User: What surface does this binder cover on Asp3, an accessory Sec system protein from Lactobacillus?

Target: MSLESDNMQSIYWNENCTVFWHGISMADQAKYKSGFSYVGSTVKATGHAYMYGSRIMRRARDDIYFYNGGLPAGSTIYKWDMVYSYATAHAIPSLPLLIPGHRYYFRMLAEADVPDGLFLRLIAYNREDVMVKLQIIRGKSGIFDFPQEASYYTVELVGAGCHEVIFHRIDVQEIQDESEIDQLDFEKMHQENERRRWLAAQVVDSYLGRRE

Starting binder: SEREVLKEMLIELIEQAINLARMIEKIRKSGESSEEAVRRYAMYFRRYLESQEEIVEDIEEEMR

This is the structural model for those sequences.
């Protein structure tokens, strides 16, 4: 009867849900600039993804292809923030709420063309917008202790010499200590998330069908 | 299509709202509370409601 068995949440690349224009190369972007603004557009990305010379294709919600042959090492490929709204950013809040003083295991499901070519950068801030913690998670997983004084946080997917990425998701699971990790059934927890998503989709379909 | 992408965003927003409710219940059961936590969760709840209303409006315009 533990609440911990069903509390995993996942982070998805959600900025491109409306438009696929992030897949336009820098050369193609210059071609379209005369009649199109990447900042004022009603169907534009909000700048969360690295766009300079990038080709981004949303193949599915959990299958994002990113390519940039000139990507500088240390560049942020994608950034998640808790303060955006759909009205201003055309993005939805996607970061899990964390409890100050609690411990979380982050697990990145992504592939890169270079071994260890990706890392996560997590930054926690207090309510005065002052950074109180910066955490680098190298490799595919790590532990993030959310500071007691933290009010919000950001997550960045950062390139470490890669040029090609397939991004699926980041799983976030509260733990008490490191020994719990080997006992977690991430596949089962993901299947439960997918079931809940399916139910949500049935509700949305029913709602939209009634309004037509 | 654009309508399908917008619908996917609405589905995800509903999932996030459900997760918010679970987090609030977890805090309530643990006995942890503070004015800061209440203020923080109220801010996120407001953001979810505003986003939901606007996404629905955009979906309805795309369906017409």
């Amino acid at each position: 009867m533990s609440l911990e068995s069903d509390n995993m949440q996942s982070i998805y690349w959600n900025e491109n849900c409306t438009v696929f224009w992030h897949g336009i190369s820098m050369a193609d972007q210059a071609k379209y600039k005369s009649g199109f603004s990447y900042v004022g557009s009603t169907v534009k990305a909000t700048g969360h993804a690295y766009m300079y010379g990038s080709r981004i294709m949303r193949r599915a919600r959990d299958d994002i292809y990113f390519y940039n042959g000139g990507l500088p090492a240390g560049s942020t490929i994608y950034k998640w923030d808790m303060v955006y709204s759909y009205a201003t950013a055309h993005a939805i809040p996607s970061l899990p709420l964390l409890i100050p003083g609690h411990r979380y295991y982050f697990r990145m499901l992504a592939e890169a063309d270079v071994p260890d070519g990706l890392f996560l950068r997590l930054i926690a801030y207090n309510r005065e917008d002052v950074m109180v913690k910066l955490q680098i998670i190298r490799g595919k997983s790590g532990i993030f202790d959310f500071p007691q004084e933290a009010s919000y946080y950001t997550v960045e997917l950062v390139g470490a010499g890669c040029h090609e990425v397939i991004f699926h998701r980041i799983d976030v699971q509260e733990i008490q200590d490191e020994s719990e990790i080997d006992q977690l059934d991430f596949e089962k927890m993901h299947q439960e998330n997918e079931r809940r998503r399916w139910l949500a989709a049935q509700v949305v379909d029913s709602y939209l069908g009634r309004r037509e | 299509s654009e309508r399908e992408v917008l619908k996917e965003m609405l589905i995800e927003l509903i999932e996030q709202a459900i997760n918010l409710a679970r987090m609030i219940e977890k805090i309530r059961k643990s006995g942890e509370s503070s004015e800061e936590a209440v203020r923080r969760y109220a801010m996120y709840f407001r953001r979810y409601l505003e986003s939901q209303e606007e996404i629905v409006e955009d979906i309805e315009e795309e369906m017409r």

Reply: The minibinder's two helices cover a largely loop-built stretch of Asp3 from Met82 to Pro100, and a helical face from Arg196 to Arg211. All structures here are models, and every verdict on binding is computed, not measured. Each step is compared with the incumbent, the best design so far.

User: What happens with binder substitutions Ile11 to Thr, Arg47 to Met and Glu54 to Gln?

Reply: The modelled interaction gets stronger, and this becomes the incumbent. On helix 2, Arg47 only grazes the target, whereas Met packs against its Val83, Tyr84 and Pro93, plausibly a better match for that nonpolar patch. Thr11, on helix 1, keeps the target's Arg197, Ala200 and Ala201 but loses Val204; Gln54 keeps Tyr86 but loses Ala87. No substitution can be credited alone.

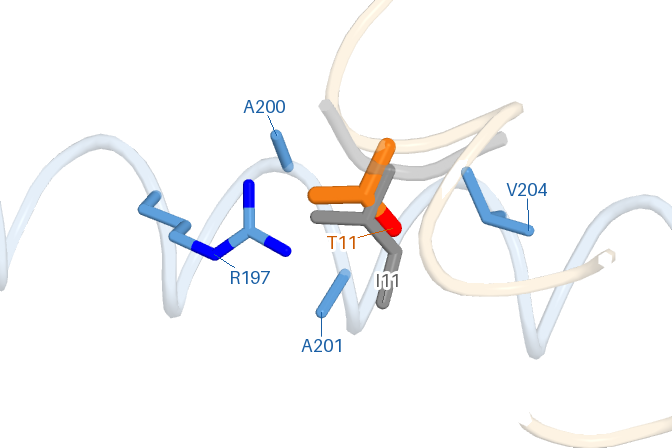
Ile11 to Thr beside Arg197, Ala200, Ala201 and Val204, with the old side chain gray, the new orange and target residues blue. These views use one predicted model apiece and draw its polar contacts as dashes; the discussion ignores those that don't recur across predictions.

User: Val5 to Glu, Glu15 to Gly and Lys26 to Ala, all on helix 1?

Reply: These are predicted to be harmful. Position 5 nearly leaves the target's Asn16, Gly15 loses a hydrogen bond and packing with its Arg197, and Ala26 gives up Ile99 and the Glu174 salt bridge. Glycine may also loosen the helix.

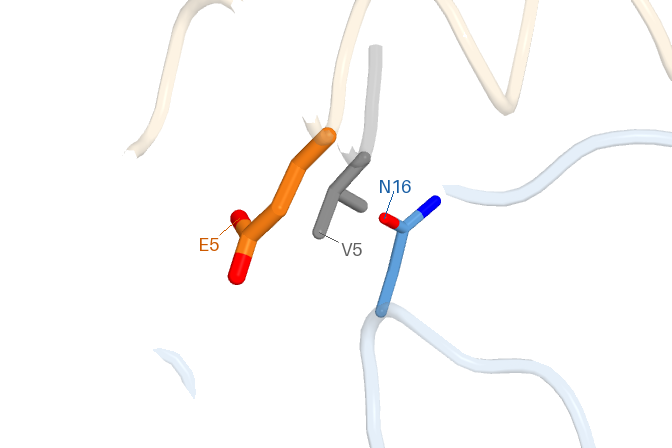
Val5 to Glu beside target Asn16.

User: Glu8 to Ser and Ile55 to Thr?

Reply: The pair is predicted to destabilize the complex greatly, and no reliable pose emerges. In the incumbent, Glu8 pairs with the target's Arg58, and Ile55 packs on its Tyr86. Losing charge and hydrophobic surface could matter, but the new contacts are unknown.

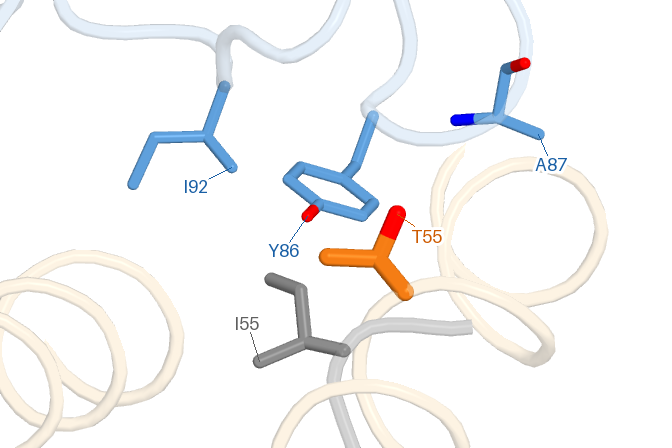
Ile55 to Thr, overlaid on the earlier pose, with target Tyr86, Ala87 and Ile92.

User: Glu8 to Ser with Met9 to Gln and Tyr44 to Pro?

Reply: The modelled interaction gets much weaker. The binder shifts, its salt bridge to Arg58 disappears, and Gln9 keeps the target's Ile92 but loses Tyr86. Pro44 hardly reaches the target's Met82 and Leu97, which tyrosine covers, and probably distorts helix 2.

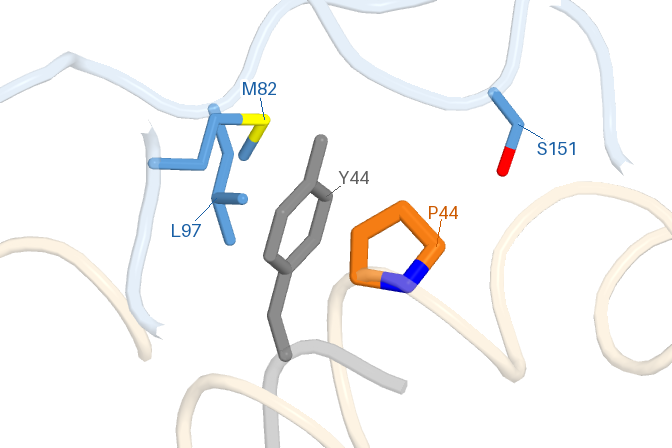
Tyr44 to Pro near target Met82, Leu97 and Ser151, with the old binder overlaid on the new pose.

User: Gln16 to Lys, Lys26 to Arg and Ala37 to Met?

Reply: Together they are predicted to stabilize the complex, and all carry forward. Where glutamine merely brushes the target, Lys16 packs on its Pro93 and Ser94 and hydrogen-bonds to the Ser94 and Leu95 backbone. Arg26 keeps the Glu174 salt bridge and trades Ile99 packing for a hydrogen bond to the target's Glu4 backbone. Long, basic side chains likely suit these exposed carbonyls. Met37 adds only glancing contact.

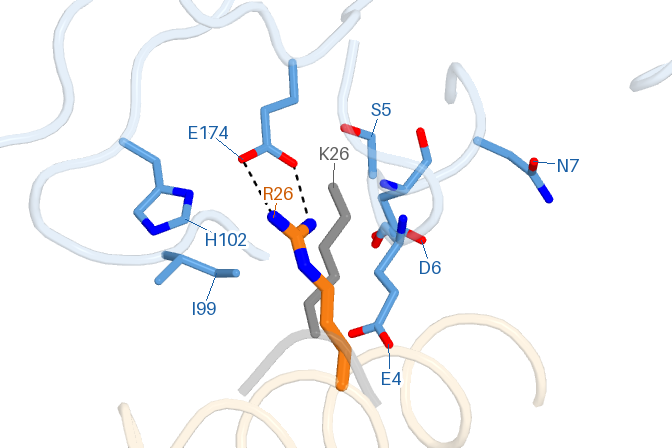
Lys26 to Arg near target Glu4, Ile99 and Glu174.

User: Asn19 to Asp, Ile55 to Thr and Val56 to Leu?

Reply: This set is predicted to be very harmful. The pose moves, and Asp19 loses asparagine's hydrogen bond to the target's Gln9, perhaps because its side chain cannot donate one. On helix 2, Thr55 leaves the target's Tyr86, and Leu56 leaves Tyr207 and Arg211.

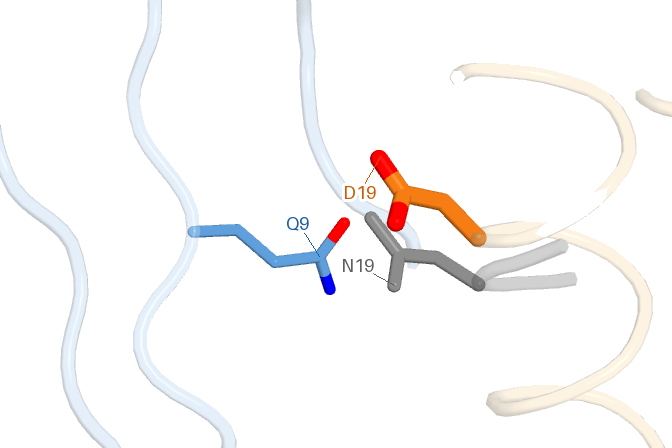
Asn19 to Asp beside target Gln9.

User: Glu32 to Ala and Tyr44 to His?

Reply: The modelled interaction gets weaker. Ala32, in the binder's loop, cannot keep the hydrogen bond to the target's His102. His44 still packs on the target's Met82 and Leu97, though its smaller, more polar ring may suit them less.

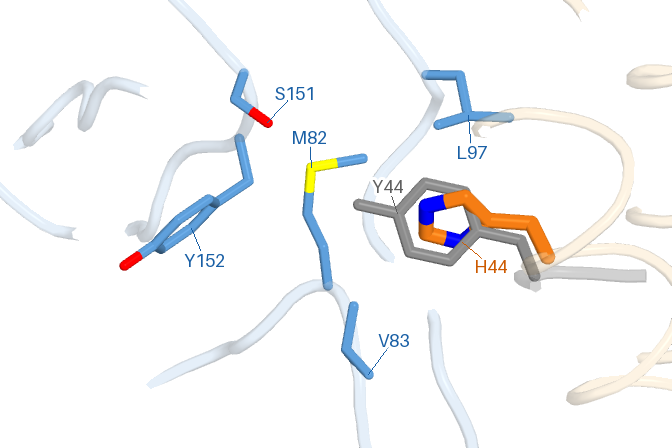
Tyr44 to His near target Met82 and Leu97.

User: Leu10 to Asn, Thr11 to Asp and Glu32 to Tyr?

Reply: They are predicted to destabilize the complex severely, with no trustworthy pose to inspect. The incumbent's Leu10 packs on the target's Val204, and Thr11 against Arg197, Ala200 and Ala201. An amide and a charge may be costly to bury there. What becomes of the bond to target His102 is unknown.

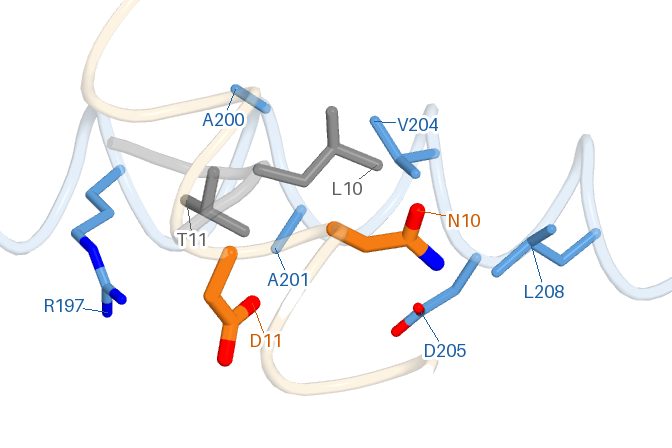
Leu10 to Asn and Thr11 to Asp near target Ala200, Ala201 and Val204.

User: Leu13 to Gly, Met23 to Gln and Glu32 to Gln?

Reply: A much weaker modelled interaction results. The binder shifts, and Gly13 has no side chain to cover the target's Ile92 and Pro93. Gln23 still packs on the target's Leu97 and gains a hydrogen bond to its backbone, but loses Ile99. Gln32 only grazes target His102. Lost hydrophobic packing is a plausible cause.

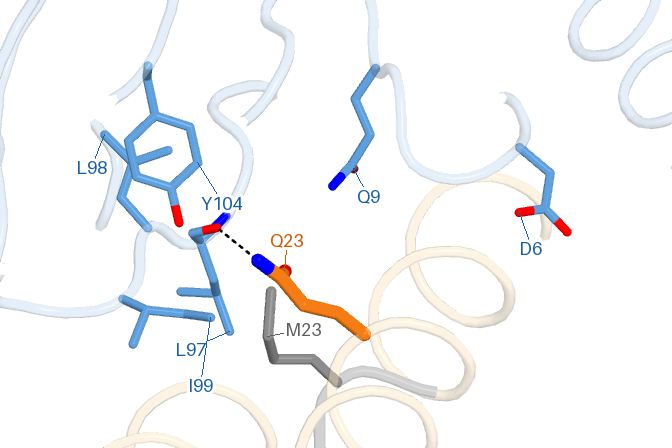
Met23 to Gln near target Leu97 and Ile99.

User: Leu20 to Ile, Met23 to Leu and Asp58 to Ser?

Reply: These are predicted to be harmless, with no real gain, so the incumbent stays. Ile20 retains the target's Leu97, and Leu23 both Leu97 and Ile99, suggesting similar aliphatic residues can serve. Ser58 loses its hydrogen bond to target Tyr86, while the binder's Gln54 gains one to that residue's backbone, possibly compensating.

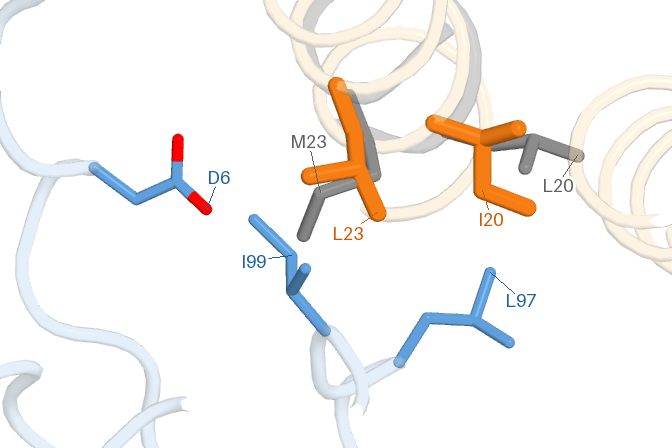
Met23 to Leu and Leu20 to Ile near target Leu97 and Ile99.

User: Met23 to Phe, Arg26 to Pro and Arg40 to Glu?

Reply: The modelled interaction gets far weaker. Phe23 adds the target's Leu98 to its packing, but Pro26 loses the bonds to Glu4 and Glu174 and may disrupt helix 1. On helix 2, Glu40 exchanges hydrogen bonds with the target's Ser151, and packing on Ser151 and Tyr152, for a salt bridge to Arg127.

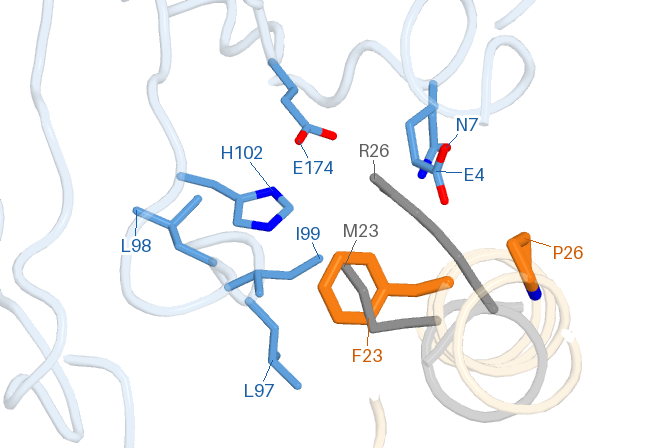
Met23 to Phe and Arg26 to Pro near target Leu97, Ile99 and Glu174.

User: Arg26 to His and Met37 to Ala?

Reply: The pair is predicted to be highly harmful. Histidine, shorter and mostly neutral, loses both bonds to the target's Glu4 and Glu174, while Ala37 gives up only faint contacts. With the alanine and proline variants, this suggests position 26 needs reach and positive charge, though none isolates it.

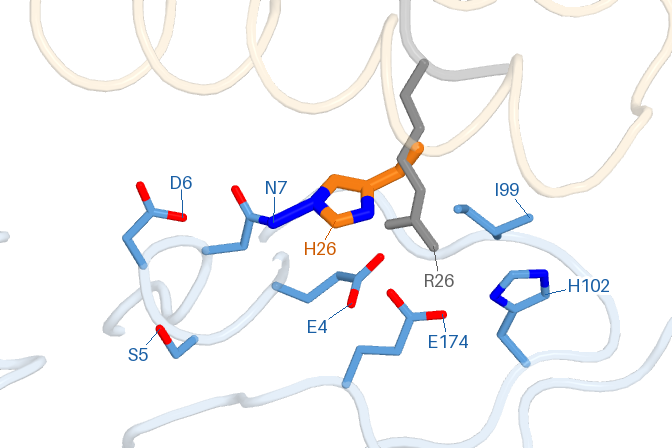
Arg26 to His near target Glu4, Ile99 and Glu174.

User: Val5 to Ser, Tyr44 to Leu and Gln54 to Tyr?

Reply: This combination is predicted to destabilize the complex. Ser5 loses packing on the target's Asn16 and Arg58. Leu44 holds the target's Leu97 but not Met82, so tyrosine's broad ring may be needed to span them. Tyr54 meets the same target residues as glutamine, Tyr86 and Ala87.

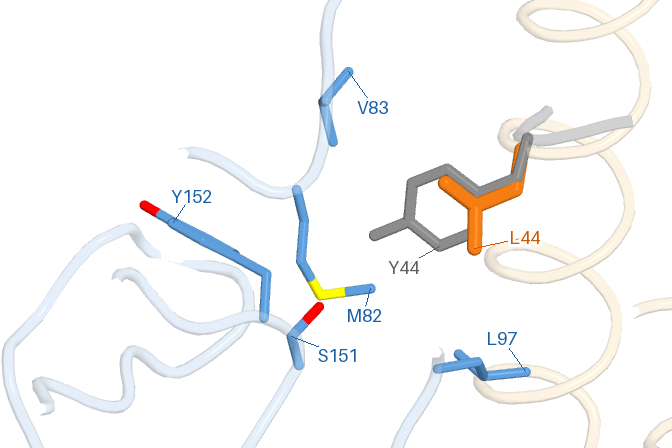
Tyr44 to Leu near target Met82 and Leu97.

User: Glu12 to Arg, Leu20 to Phe and Val56 to Ile?

Reply: The modelled interaction weakens sharply. Arg12 loses the hydrogen bond to the target's Ser94 and brings positive charge close to its Arg58, Arg61 and Arg197, making repulsion a likely contributor. Phe20 still packs on target Leu97, and Ile56 keeps Tyr207 but loses Arg211.

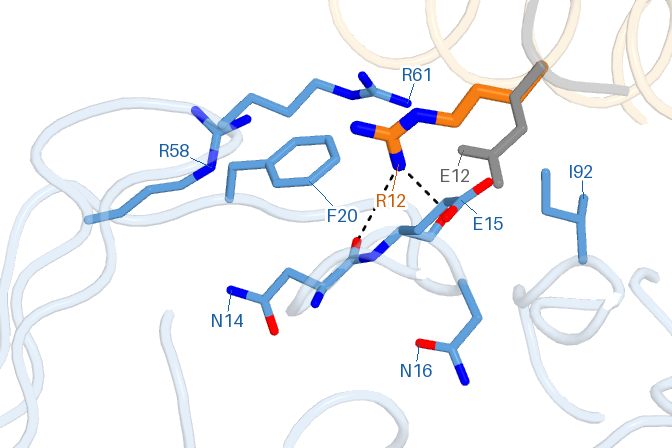
Glu12 to Arg near target Arg58, Arg61 and Ile92.

User: Ile14 to Leu and Ser51 to Leu?

Reply: Together they are predicted to be helpful, and both carry forward. Each replaces a marginal contact with packing: Leu14 on the target's Ala200 and Val203, and Leu51, from helix 2, on Tyr86 and Pro93. Better hydrophobic filling probably outweighs losses elsewhere, including a hydrogen bond to the target's Arg197 backbone.

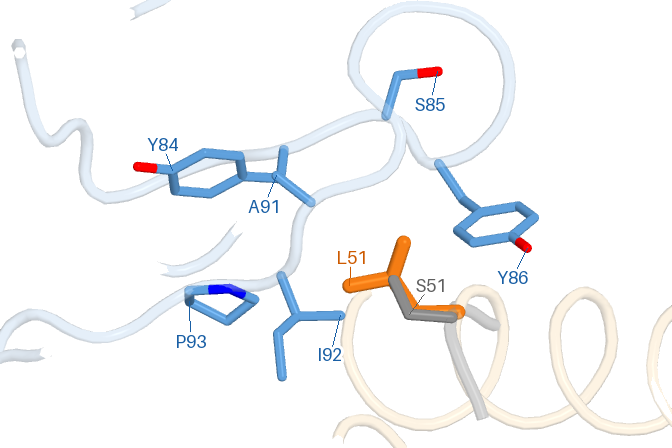
Ser51 to Leu near target Tyr86 and Pro93.

User: Which design is best overall?

Reply: This incumbent, carrying Thr11, Leu14, Lys16, Arg26, Met37, Met47, Leu51 and Gln54. Its predicted interaction is far stronger than the starting binder's, and its interface is modelled with confidence.

Final binder: SEREVLKEMLTELLEKAINLARMIERIRKSGESSEEMVRRYAMYFRMYLELQEQIVEDIEEEMR

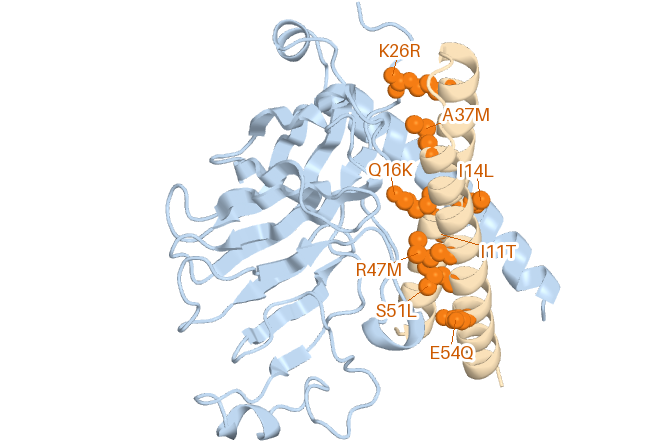
The final complex, with the target pale blue, the binder pale orange and side chains that differ from the start as orange spheres.

User: What does this target want from a binder?

Reply: The predictions favor hydrophobic packing bordered by matched charges, although grouped substitutions leave each preference an inference. Binder Leu13, Met47, Leu51 and Ile55 cover the target's patch around Val83, Tyr86, Ile92 and Pro93. Aliphatic residues at 20 and 23, with tyrosine at 44, cover its Leu97, Ile99 and Met82. Leucines at 10 and 14, with threonine at 11, suit the target's helical face around Ala200 and Val204.

Among polar positions, they favor glutamates at 8 and 12 facing the target's arginines, lysine at 16 for its loop backbone, and arginine at 26 for its Glu174. They also favor keeping the hydrogen bonds from binder Asn19, Glu32 and Arg40. They disfavor positive charge at 12, small or polar replacements at 10, 13 and 55, and glycine or proline within the helices.